# Reshaping a nanobody interface, mutation by mutation

The target was an ArnR1-like winged helix-turn-helix domain-containing protein from Methanosarcinales, possibly a single domain of it.

Target sequence: MRDLIITSNRNYNGDILRKDRSRWEIVQDLLKVTKEEKKVKKTRIMQGAYLDWRNFQRYFVFLLEEGLIENCDSNCYEITKRGEELIRRLDQVDEILNRKV

Starting nanobody, numbered sequentially along the chain: QVQLQESGGGLVQPGGSLRLSCAASGTTRPLKIYGWYRQAPGKERELVASIYSSGRLKYAESVEGRFTISRDNVKNTLYLQMNSLKPEDTAMYYCRDDLTDSWGQGTQVTVSS

Predicted structure:
């Protein structure tokens, strides 16, 4: 059985990045990090989804504007019901398109 | 670097009104995602209201129906209209740019008879 080898590219500040994802995969990763960590700091969401700061800022604006996440107390964010629904729908699409059936 | 300056705080009687302003400088771009936060003595800083570039609004439950957040993109200014003020609204009020994590210095609101 062949092992899955996961590699990462480091950039500018030594951060681990993943550059081979579609926009939907990036949104899915961001929402899952936010859901799992509850009341999570912005930098934690960025790091957990393996994004650099510039790409993260664009997705972060999108997530807030669409009401997929929302700010809570100072310096924290959490997933909304709308965000959880999007995770479910993206997981269904992922099962169809990326499942090794 | 965005610089934020709050104003409009003061001493007011219960049931009174105040309008806070937050002037943003150091940028020519429209305000995108901003919020008002407050911190009462001995408490943690809490969210009061947020406004998004789409026009979406969010209010803390404790202020809903009494406070109104708005903005003027021409003046790069964020506002908080506070009506029916209560002693529990006494706090230092801050505006924040959620994109850059920039905070203002705060303006004191004191509601006392």

Every structure and binding outcome here came from computation, and none was measured.

## The CDR loops opposite target L64 to N71

Trial 1 combined Y52K, R56E and R96S in the starting design, the first incumbent, and the result was a loss of predicted binding. In CDR2, Y52 had hydrogen-bonded to target N71, while R56 only brushed target G67, and R96 in CDR3 only brushed target Y77. The variant could not be placed reliably on the target, so its contacts were unknown, and no single mutation could be blamed.

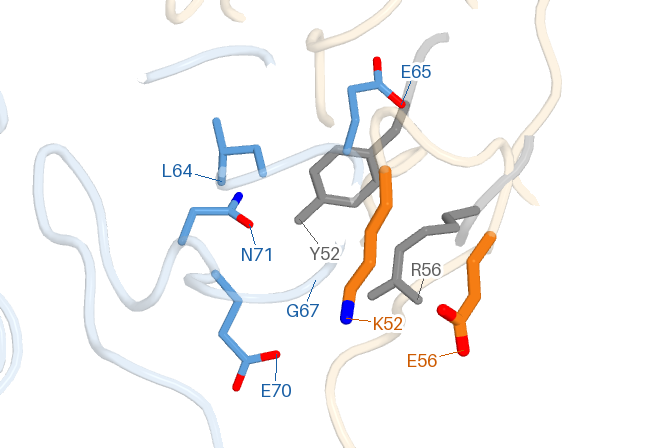
Y52K and R56E laid onto the earlier design's pose near target E65, G67, E70 and N71, with old side chains gray, new ones orange and target residues blue. Dashes in these pictures mark polar contacts in a single prediction; a bond that most other predictions lack is treated as absent in the text.

In trial 2, I33W appeared detrimental to predicted binding. I33 in CDR1 had rested against target L64, pairing one aliphatic side chain with another. The tryptophan variant gave no trustworthy model of the complex, though its broad, rigid double ring may have been hard to accommodate there.

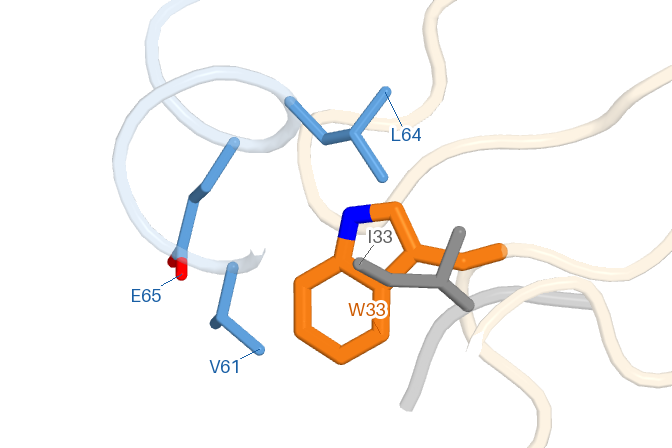
I33W beside target V61, L64 and E65.

In trial 3, with P30S, K32L and L57I, the predicted interaction was roughly preserved. P30 in CDR1 and L57 in CDR2 had made no lasting contact, and K32 in CDR1 had merely grazed target E65, so there was probably little to lose. The variant's binding geometry was uncertain, however, and the incumbent stayed.

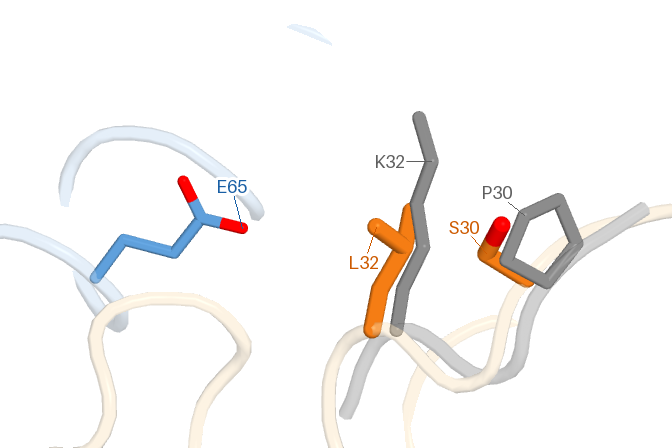
K32L and P30S, with target E65.

## CDR3 and the surface from target V61 to S74

Trial 4 examined D98E in CDR3, and the result was a large gain in predicted binding. Aspartate had scarcely reached target N71, whereas glutamate formed a hydrogen bond with it. The charge was unchanged, so the extra methylene probably helped by bringing the carboxylate within range of the asparagine amide. Framework Y37 also settled against target D73, and binder R96 against target S74. This variant became the incumbent.

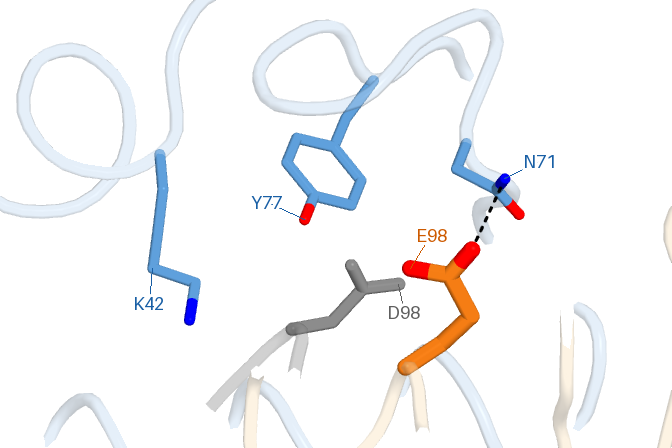
D98E among target K42, N71 and Y77.

In trial 5, P30S, K32R and E98Q together appeared harmful to predicted binding. In the incumbent, K32 formed a salt bridge with target E65, but arginine hardly met that residue despite carrying the same charge. Q98 kept the hydrogen bond to target N71 and also lay against it, while binder Y52 shifted its own bond to the N71 backbone. Position 30 stayed out of contact. The missing salt bridge was a plausible cause, although it was not tested separately.

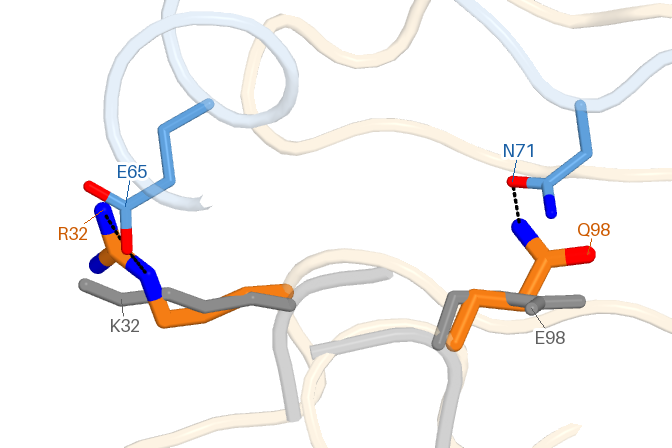
E98Q and K32R, with target N71 and E65.

In trial 6, the R96M variant's predicted interaction was greatly weakened. R96 now lay against target S74 and hydrogen-bonded to its backbone. Methionine offers a long, flexible chain but neither the positive charge nor the hydrogen-bond donors of arginine. No dependable complex emerged, yet this lone mutation suggested that the guanidinium group mattered.

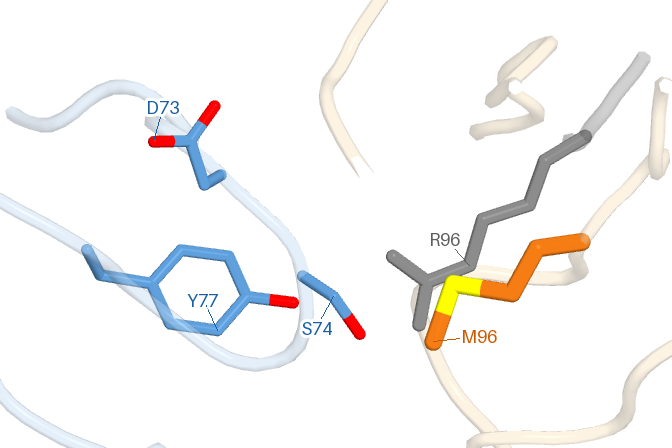
R96M near target D73, S74 and Y77.

Trial 7 tested L99I in CDR3, and predicted binding came out about level with the incumbent. Leucine had nestled against V61, L64 and E65 on a target helix. Isoleucine retained V61 and E65 but left L64, and binder K58 stopped packing against target E70. The site seemed to accept either branched hydrophobic shape, and the incumbent was kept.

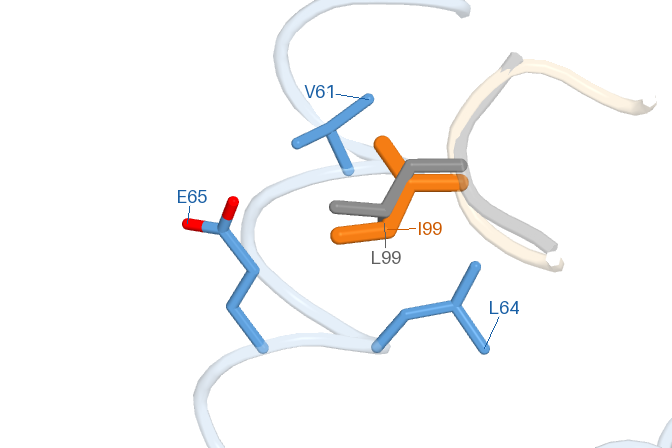
L99I against target V61, L64 and E65.

## The end of the target helix and the adjoining strand

In trial 8, I33Y with Y52H appeared highly beneficial to predicted binding. Y33 kept isoleucine's contact with target L64, extended to target E70 and hydrogen-bonded to the backbone of target N71. Position 52 left E70 and N71, and its smaller histidine ring instead lay against target G67 and bonded to the backbone of target L64 and E65. Carbonyls at the end of a helix often lack partners, which may explain why a donor suited this spot.

Binder K32 also gained packing against target E65. The cost was Y37's hydrogen bond to target N71, K58's packing against target E70 and D101's salt bridge with target K42. The two mutations may have been complementary, with Y33 taking over the surface that Y52 vacated, but neither could be credited alone. Both entered the incumbent.

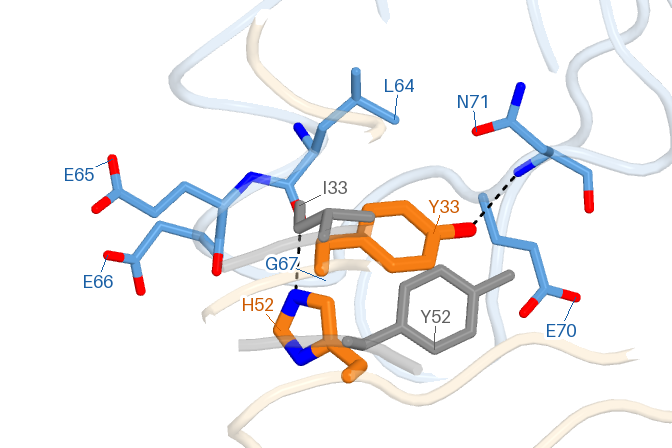
Y52H and I33Y beside target L64, E65, G67, E70 and N71.

In trial 9, the L99N variant's predicted interaction was much weaker. Leucine had been sitting against target L64 and E65, whereas asparagine only skimmed those residues and target V61. Given that isoleucine had been tolerated, the likely problem was a polar amide offering too little nonpolar surface to cover this face of the helix.

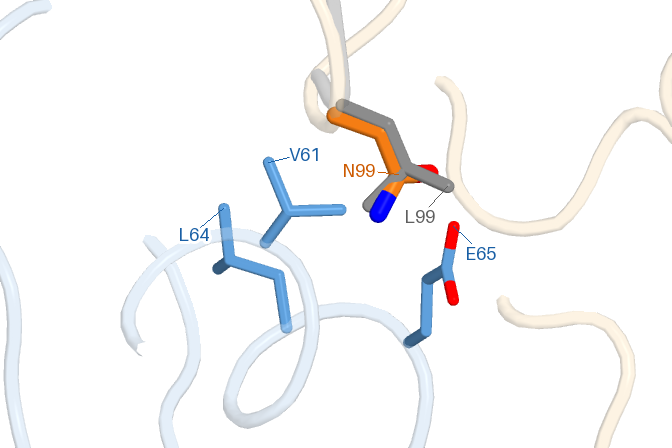
L99N opposite target V61, L64 and E65.

Trial 10 examined T28D in CDR1, and the result was parity in predicted binding. Neither threonine nor aspartate held a contact with the target, so the added charge presumably faced solvent. Framework L47 picked up a contact with target D73 without any evident benefit, and the mutation was not retained.

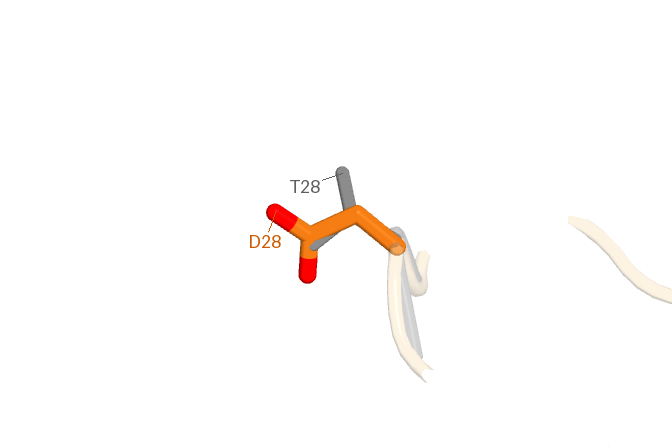
T28D, with no target residue close enough to be drawn.

In trial 11, P30G, E98N and L99I together appeared beneficial to predicted binding. Position 30 remained off the target. E98 had rested against target N71, while N98 only brushed it and target L64, and I99 exchanged leucine's contact with L64 for one with target V61. Binder L47 gained packing against target D73, as Y37 lost it and K32 slipped from target E65.

These contacts did not explain the gain. Glycine may have relaxed CDR1, or removing a negative charge may have suited this acidic surface, although the neutral Q98 had been part of a weaker variant. All three mutations were carried into the incumbent.

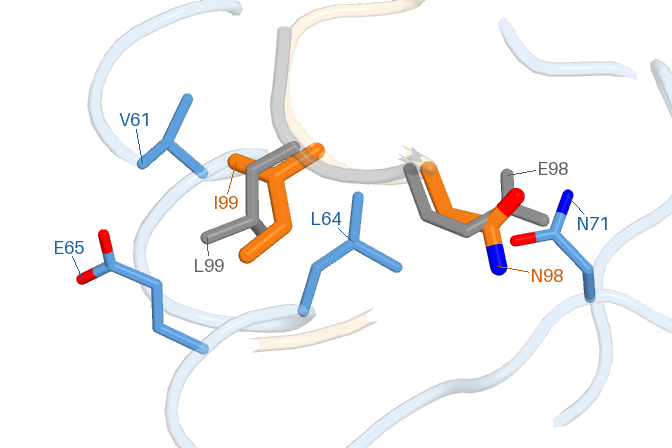
L99I and E98N, with target V61, L64, E65 and N71.

In trial 12, with Y33F and N98G, the predicted interaction was severely weakened. Y33 had spanned target L64 and E70 and bonded to the backbone of target N71, while N98 made only glancing contacts. Phenylalanine lacks the tyrosine hydroxyl that probably supplied that bond, and glycine could have loosened CDR3. With no reliable model of the complex, either or both might have been responsible.

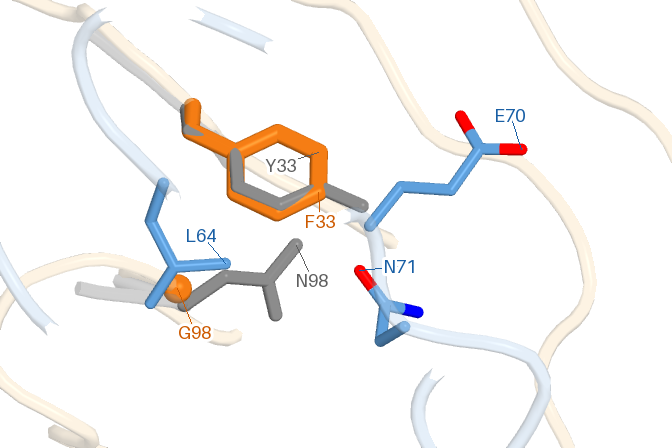
Y33F and N98G near target L64, E70 and N71.

## The binder arginines facing target E65, E70 and S74

Trial 13 paired R56N with R96Y, and the result was a large loss of predicted binding. R56 had by now come to lie along target E70 and form a salt bridge with it, whereas the short, neutral asparagine made no lasting contact. Y96 gave up arginine's packing and backbone bond at target S74 and only grazed target Y77. Binder Y37 regained target D73, but I99 lost target V61 and framework W103 lost target S74, suggesting that the disturbance spread beyond the mutated sites.

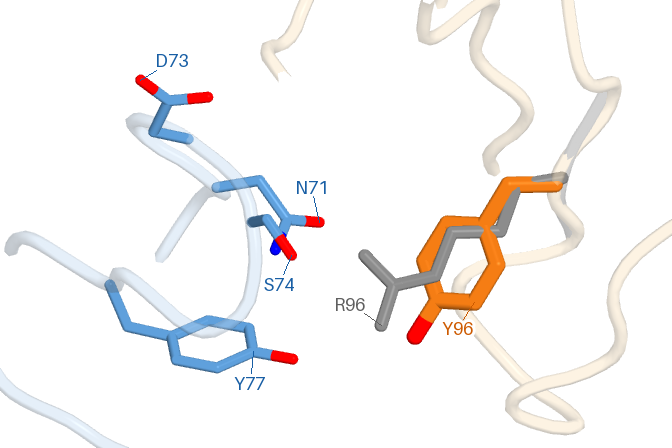
R96Y among target N71, D73, S74 and Y77.

In trial 14, S53P with R56Y appeared strongly detrimental to predicted binding. In CDR2, P53 pressed against target E65, which serine had only brushed, and Y56 replaced the salt bridge to target E70 with a hydrogen bond. Binder H52 gained packing and a hydrogen bond at E70 but lost its bonds to the backbone of target L64 and E65. K32 regained target E65, and L47 lost target D73. The new contacts apparently could not repay the loss of the charge pair and the hold on the helix end.

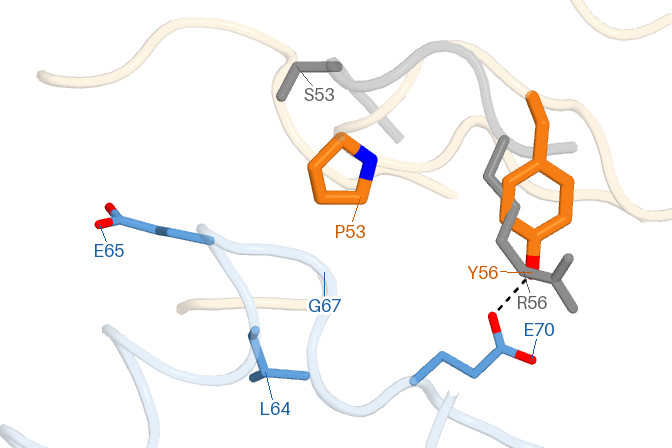
R56Y and S53P beside target L64, E65, G67 and E70.

In trial 15, with R29Q, R56N and R96D, the predicted interaction was sharply weakened. In the incumbent, R29 in CDR1 formed a salt bridge with target E65, R56 formed one with target E70, and R96 held the backbone of target S74. The variant could not be positioned with confidence. Removing these positive charges and adding a negative one probably made it a poor match for the acidic site.

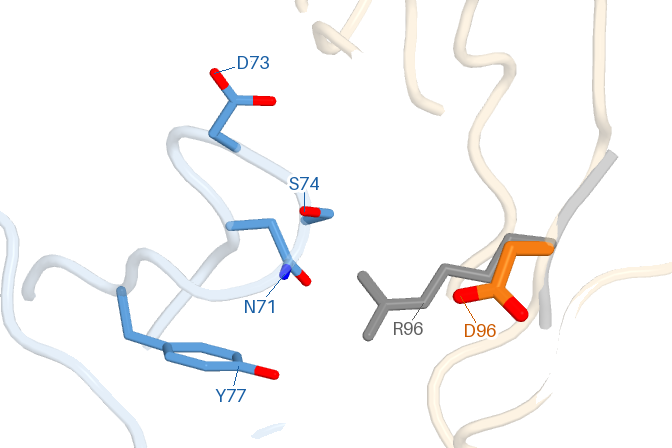
R96D laid onto the earlier design's pose near target N71, D73, S74 and Y77.

Trial 16 examined R29I, R56H and I99H, and predicted binding fell far below the incumbent. I29 lost the salt bridge to target E65, and H56, shorter than arginine and usually neutral, scarcely reached target E70. H99 still lay against the helix, though at target L64 and E65 instead of V61 and E65. Binder K58 regained packing against target E70, while L47 lost target D73. The broken salt bridges offered a likely explanation, leaving the effect of H99 unresolved.

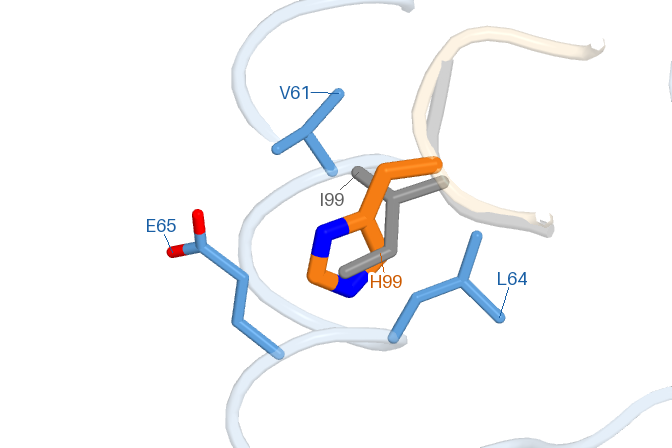
I99H against target V61, L64 and E65.

In trial 17, R96H with N98W appeared very damaging to predicted binding, and no credible bound arrangement was found. Histidine was probably too short to reproduce R96's bond to the backbone of target S74. Tryptophan may also have crowded the space by target L64 and N71, which N98 had only lightly touched.

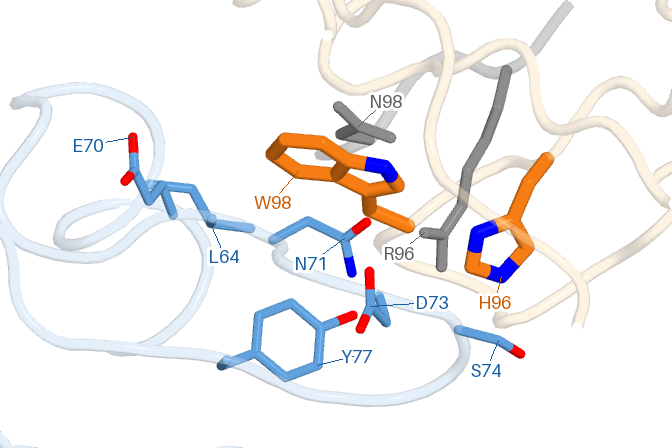
N98W and R96H near target L64, N71, S74 and Y77.

## The whole interface

The best design overall was the incumbent from trial 11, which differed from the start by P30G, I33Y, Y52H, D98N and L99I. It was predicted to bind far better than the starting nanobody, and its interface was modelled with confidence.

Final sequence: QVQLQESGGGLVQPGGSLRLSCAASGTTRGLKYYGWYRQAPGKERELVASIHSSGRLKYAESVEGRFTISRDNVKNTLYLQMNSLKPEDTAMYYCRDNITDSWGQGTQVTVSS

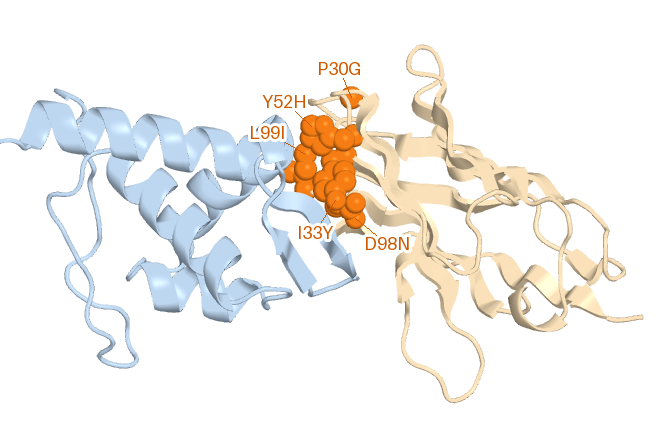
The final complex, with the target pale blue, the binder pale orange and side chains that differ from the start shown as orange spheres.

## What this target wants from a binder

The predictions favored positive charge opposite the target's glutamates, with binder R29 meeting E65, R56 meeting E70, and K58 meeting E70 and E78. They also favored hydrogen bonds to the target backbone, from binder Y33 and K58 to N71, H52 to L64, E65 and G67, and R96 to S74. Framework Y37 and W103 flanked target S74, and L47 bonded backbone to backbone with target D73, although these residues and K58 were never varied.

The clearest single-mutation evidence favored arginine at binder position 96 and a branched hydrophobic residue, leucine or isoleucine, at 99 against the target helix. Tyrosine at 33 and histidine at 52 were favored as a pair. At 98, glutamate was clearly preferred to aspartate, and asparagine served in the final combination. Positions 28 and 30 made no direct contribution to the contacts.

The predictions argued against tryptophan at 33, asparagine at 99 and replacing R96. Losing R29 or R56, dropping the Y33 hydroxyl, and placing glycine or tryptophan at 98 also looked unfavorable, though these changes were only tried alongside others.